Client: What is the target?

Consultant: ThiS, a small sulfur carrier in thiamine biosynthesis, from Burkholderiales.

Target sequence: MRVIVNQIAKEVSDGSTIDDVLLLIDAKPPFAVAINYEFVPKTRHAEEVLREGDEMEVISPVTGG

Client: And where does my antibody Fv sit on it?

Starting sequences: VH: QVQLVQSGAEVKKPGSSVKVSCKASGGSIRKYVISWVRQAPGQGLEWMGWILRKLEMENYAQKFQGRVIITADESSNTAYMELNSLKSEDTAVYYCAKHDKELSPRGTSLDIDAMAIWGQGTMVTVSS VL: DIVLTQTPLSLPVSLGDQASISCRSSQSVVDSNGDSLFHWYLQKPGQSPKLLIYKASNRYSGVPDRFSGSGSGTDFTLKISRVEAEDLGVYFCSQMDLYGSITFGAGTKLELK

Consultant: Mainly on a patch around P30, A32 and F39, met by CDR-H2, and along the tail from I59 to T63, followed by CDR-H3. Binder positions carry H: or L: and are numbered sequentially along each chain; target residues have no prefix. All structures and outcomes here are computed predictions, with no experimental measurement behind them.

Client: What does the first round give, with I to V at position H:112 and S to L at position L:32?

Consultant: It ranks lower than the start, which remains the baseline. In CDR-H3, the valine keeps isoleucine's packing and backbone hydrogen bond with P61. The CDR-L1 leucine touches G64 as well as T63. Meanwhile H:R106 leaves Q7 for Y37, but these shifts offer no clear explanation.

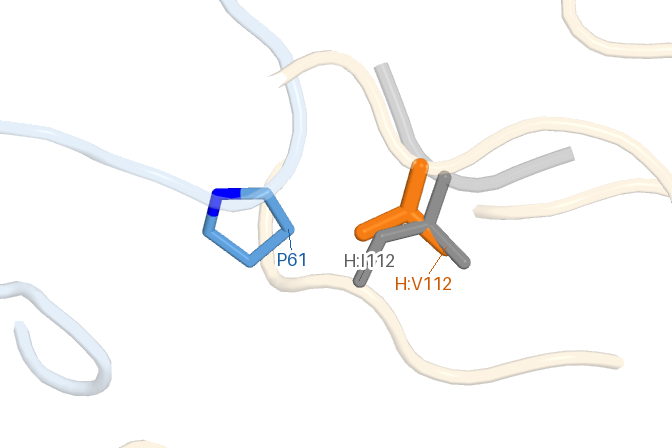
I to V at position H:112 beside P61, with the old side chain gray, the new one orange and target residues blue. These views use one predicted model apiece and draw its polar contacts as dashes; the description keeps to bonds found in a majority of the models.

Client: How about L to F at position L:37 and G to L at position L:100?

Consultant: That pair ranks far lower, and no reliable pose emerges. In the baseline, L:L37 rests against V62 and L:G100 grazes P61. Both changes add bulk near the tail, so crowding is plausible.

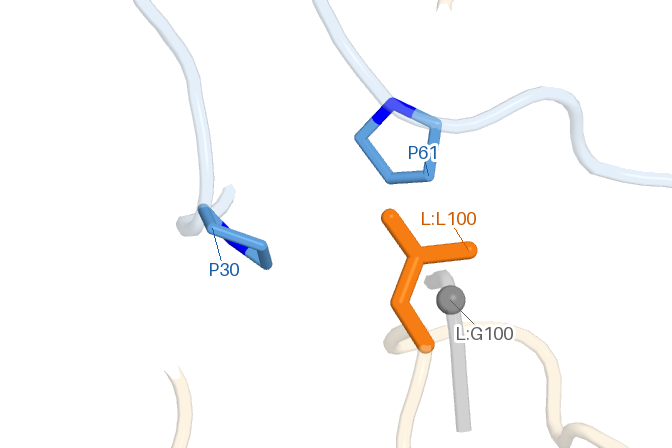
G to L at position L:100, with target P30 and P61.

Client: And L to F at position H:55 with S to F at position H:109?

Consultant: The ranking is about level, so the baseline stays. H:F55 covers A32, F39 and I59 just as leucine does, suggesting that this nonpolar patch accepts either. H:F109 still lies against T63 but gives up serine's hydrogen bond to it and the V62 contact.

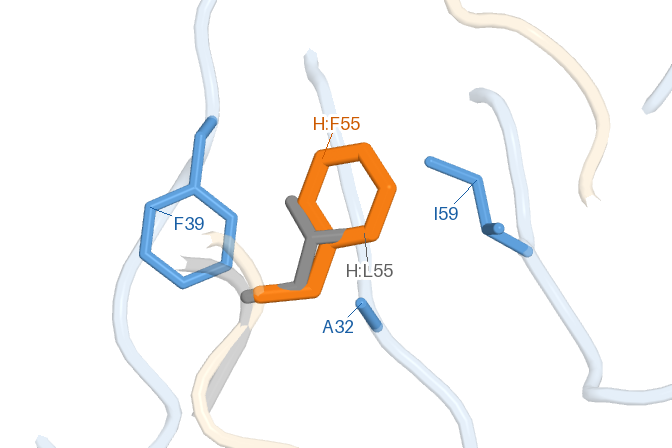
L to F at position H:55, with target A32, F39 and I59.

Client: What about K to L at position H:54, G to L at position H:107 and F to L at position L:38?

Consultant: This design ranks higher and becomes the baseline, with all three carried forward. Glycine at H:107 only brushes E57 and I59, whereas leucine settles against A34 and F39. Covering that nonpolar surface is a plausible gain, though the changes aren't separated. H:54 skims F39 either way, and L:38 has no lasting target contact. Elsewhere, L:M96 reaches V62 and H:R106 moves from Q7 to Y37.

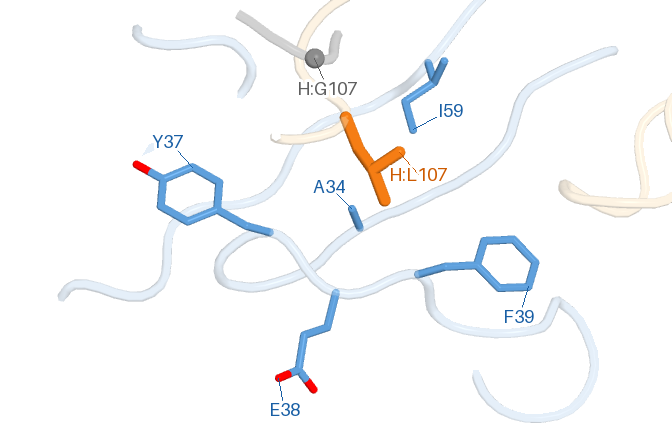
G to L at position H:107 near target A34, Y37, F39 and I59, with the earlier binder laid onto the variant's pose.

Client: Suppose we take R to L at position H:106, S to G at position H:109 and D to G at position H:111.

Consultant: The result ranks lower. H:L106 keeps touching Y37 without arginine's hydrogen bond. The glycines make backbone bonds to T63 and P61, but serine's packing on T63 and aspartate's bond to its backbone disappear. H:E56 also loses P41 and K42. Two new glycines may leave CDR-H3 too flexible.

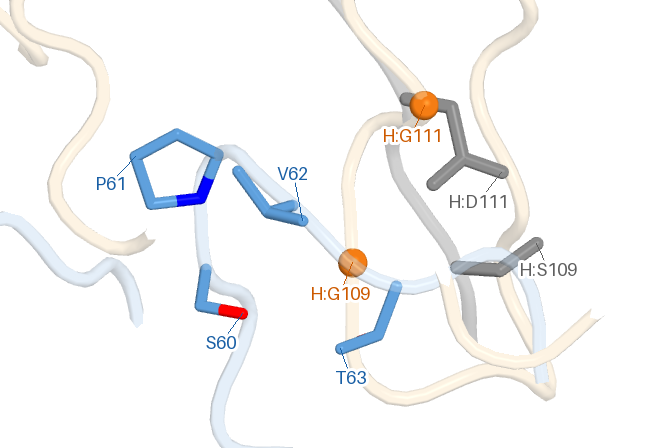
S to G at position H:109 and D to G at position H:111, with target S60 through T63.

Client: What happens with E to L at position H:56, M to I at position H:57 and D to E at position L:97?

Consultant: They rank far lower, with no trustworthy pose. Baseline H:E56 lies against F39 and P41 and hydrogen-bonds to the K42 backbone, which a leucine side chain cannot do. H:M57 spans P30, F31, A32, S60 and P61, a fit that branched isoleucine may not match. L:D97 only grazes V62.

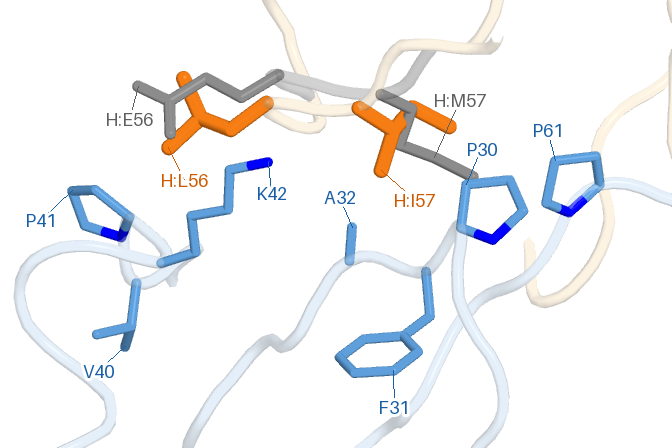
E to L at position H:56 and M to I at position H:57, with target P30 through A32, V40 through K42, and P61.

Client: And M to V at position H:57, R to Y at position H:106 and D to T at position L:97?

Consultant: Far lower too, and again the pose is uncertain. Valine lacks methionine's reach, and tyrosine may not reproduce arginine's bond to Y37. Both this round and the previous one alter H:57 and L:97, so neither position can be blamed alone.

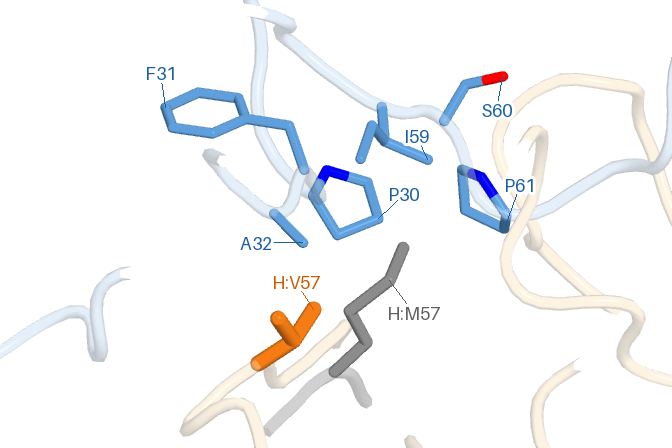
M to V at position H:57, with target P30 through A32 and I59 through P61.

Client: Where do L to V at position H:55, L to P at position L:98 and Y to D at position L:99 land?

Consultant: They rank far lower. H:V55 retains A32 and F39, but H:E56 loses P41 and K42. In CDR-L3, L:98 trades a faint P61 contact for faint ones with V62 and G65, while L:99 leaves K28 and skims P29, P30 and P61. Proline might distort that loop.

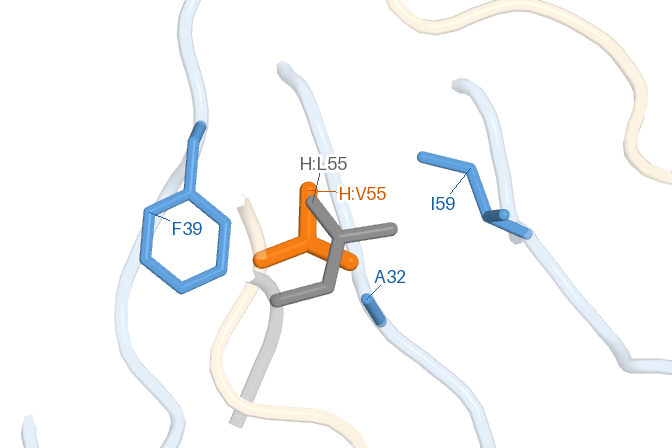
L to V at position H:55, with target A32, F39 and I59.

Client: What of D to Y at position H:111, Y to W at position L:99 and G to A at position L:100?

Consultant: The combination ranks lower. Tryptophan keeps tyrosine's K28 contact, and alanine sits more fully against P61. H:Y111 leans on V62 instead of bonding to the T63 backbone, and H:I112 loses its backbone bond to P61. New backbone bonds form elsewhere, but the rearranged grip on the tail seems less suitable.

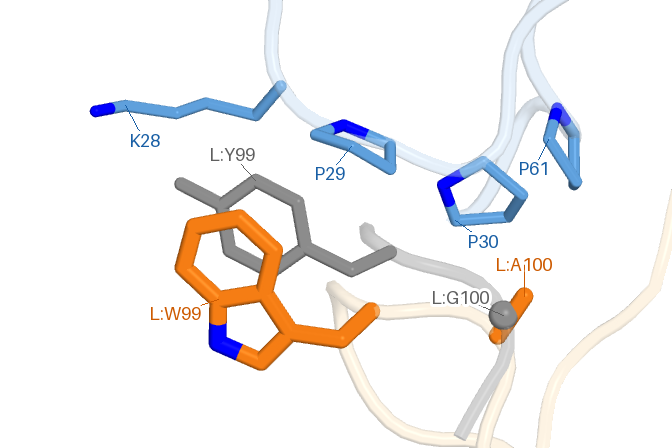
Y to W at position L:99 and G to A at position L:100, with target K28 through P30 and P61.

Client: How do M to L at position H:57 and L to I at position H:107 fare?

Consultant: These conservative changes rank lower. H:L57 keeps P30, F31 and A32 but no longer reaches S60 or P61. H:I107 exchanges A34 and F39 for I59, and H:E56 lets go of P41 and K42. Shape appears to matter here, beyond being nonpolar.

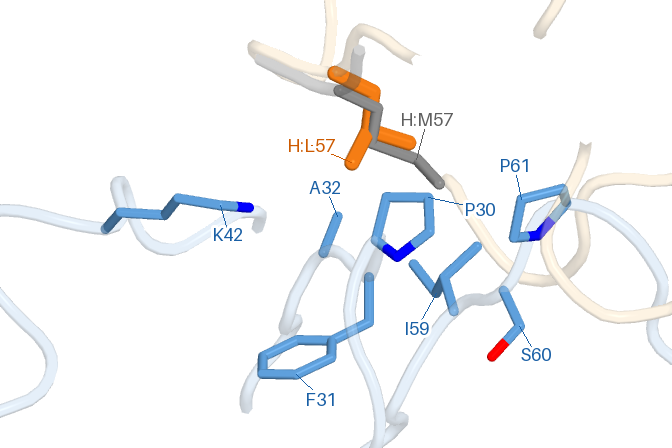
M to L at position H:57, with target P30 through A32, K42 and I59 through P61.

Client: Then S to L at position H:109 and I to Y at position H:112?

Consultant: The variant ranks far lower. H:L109 loses serine's T63 contact, and H:Y112 touches P61 without the backbone bond. H:E56 and H:L107 also shed contacts. Since phenylalanine at H:109 appears in a level-ranking design, bulk there is an unlikely sole cause; the tyrosine may fit poorly.

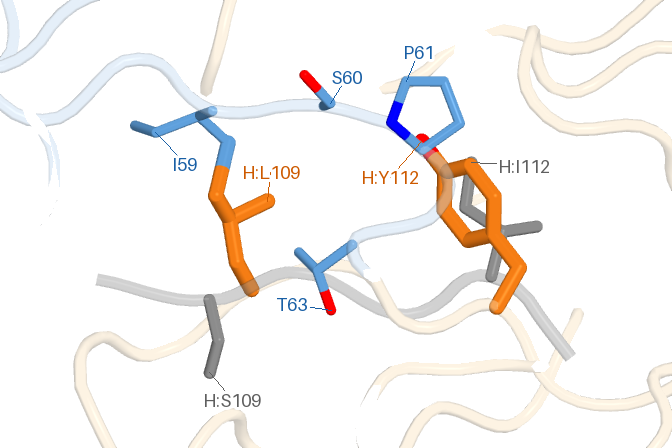
S to L at position H:109 and I to Y at position H:112, with target I59, S60, P61 and T63.

Client: What about L back to K at position H:54, D to E at position H:111 and Y to N at position L:99?

Consultant: The ranking hardly moves, and the baseline stands. H:54 still just skims F39. H:E111 loses the T63 bond, H:I112 its P61 bond, and L:N99 leaves K28 to graze P30 and P61. Those contacts may be dispensable, or the changes may offset one another.

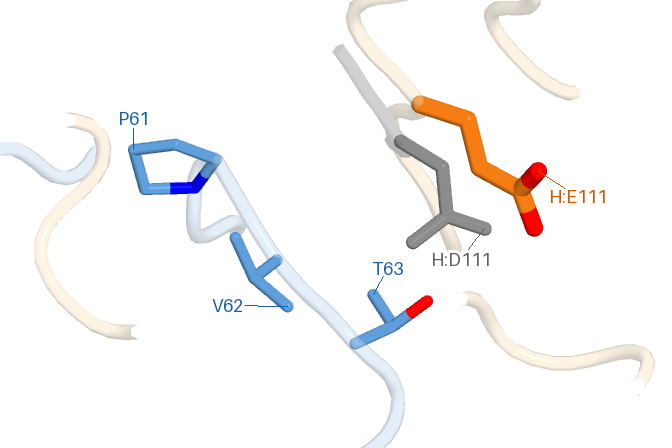
D to E at position H:111, with target P61, V62 and T63.

Client: And L to A at position H:107, L to H at position H:110 and M to E at position L:96?

Consultant: That set ranks far lower and yields no dependable pose. In the baseline, H:L107 covers A34 and F39, H:L110 meets I59, and L:M96 meets V62. Shrinking the first and making the others polar probably undermines this nonpolar packing.

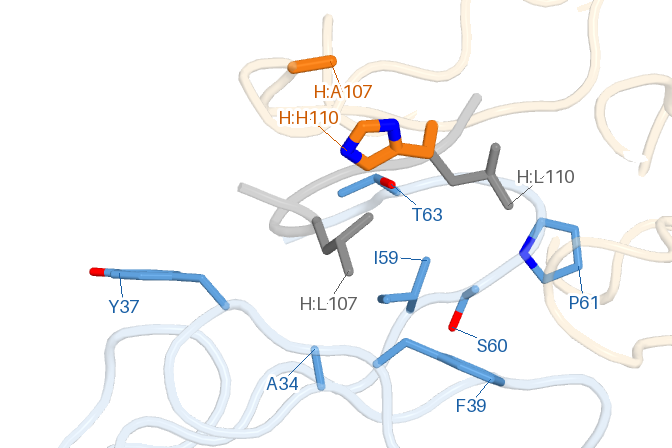
L to A at position H:107 and L to H at position H:110 near target A34, F39 and I59, with the variant laid onto the earlier design's pose.

Client: How about Y to L at position H:32 and Y to T at position L:99?

Consultant: The pair ranks higher, and both changes enter the baseline. H:32, in CDR-H1, makes no sustained target contact before or after. L:T99 gives up K28 and lightly touches P30 and P61, while H:E56 adds a hydrogen bond from its own backbone to K42. The contacts don't clearly explain the gain.

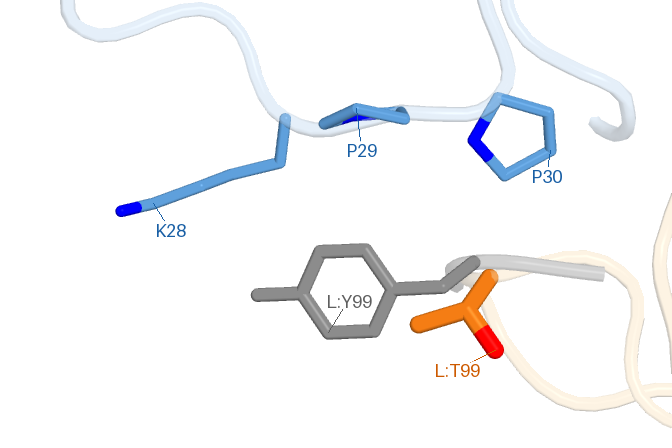
Y to T at position L:99, with target K28, P29 and P30.

Client: And L to V at position H:110, D to E at position H:111 and S to E at position L:32?

Consultant: Together they rank far lower. H:V110 loses leucine's packing on I59 and P61, and its backbone bonds to S60 instead of T63. H:E111 loses its T63 bond, though L:E32 keeps serine's contact there and adds a backbone bond. H:L107 also slips off F39. Glutamate at H:111 is tolerated in an earlier round, so the shorter valine is a reasonable suspect.

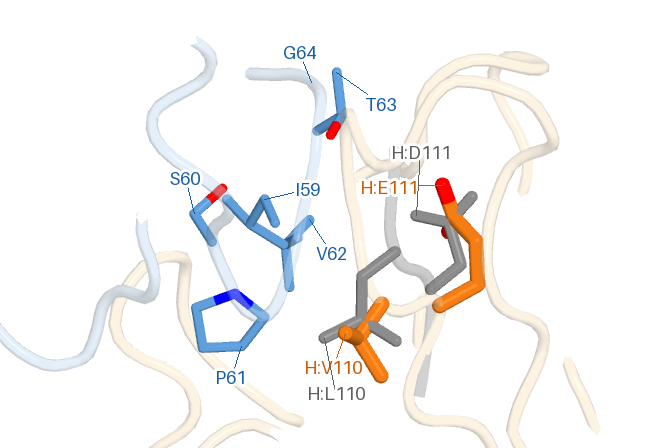
L to V at position H:110 and D to E at position H:111, with target I59 through G64.

Client: Which design is best overall?

Consultant: The current baseline, with leucine at H:32, H:54, H:107 and L:38 and threonine at L:99. It ranks far higher than the start, and its modelled interface is confident.

Final sequences: VH: QVQLVQSGAEVKKPGSSVKVSCKASGGSIRKLVISWVRQAPGQGLEWMGWILRLLEMENYAQKFQGRVIITADESSNTAYMELNSLKSEDTAVYYCAKHDKELSPRLTSLDIDAMAIWGQGTMVTVSS VL: DIVLTQTPLSLPVSLGDQASISCRSSQSVVDSNGDSLLHWYLQKPGQSPKLLIYKASNRYSGVPDRFSGSGSGTDFTLKISRVEAEDLGVYFCSQMDLTGSITFGAGTKLELK

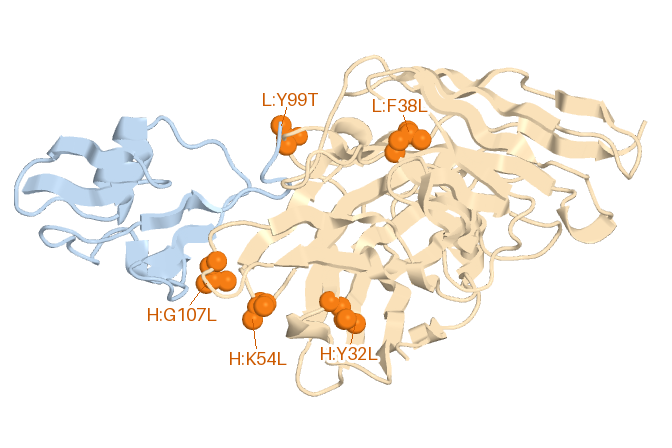
The whole final complex, with the target pale blue, the binder pale orange and side chains that differ from the start as orange spheres.

Client: So what does this target want from a binder?

Consultant: The predictions favor well-shaped nonpolar side chains: leucine at H:107 over A34 and F39, leucine or phenylalanine at H:55 over A32 and F39, and long, flexible methionine at H:57 bridging P30 to P61. Beside them, glutamate at H:56 supplies a hydrogen bond to the K42 backbone.

Along the tail, they favor H:L110 and H:I112, which combine packing around I59 and P61 with backbone hydrogen bonds, and nonpolar L:L37 and L:M96 against V62. L:99 needs no aromatic ring.

Since every change comes with others, the cautions are inferences. The predictions argue against branched replacements at H:57, shorter or polar ones at H:110, shrinking H:107, extra glycines in CDR-H3, and added bulk at H:112, L:37 or L:100.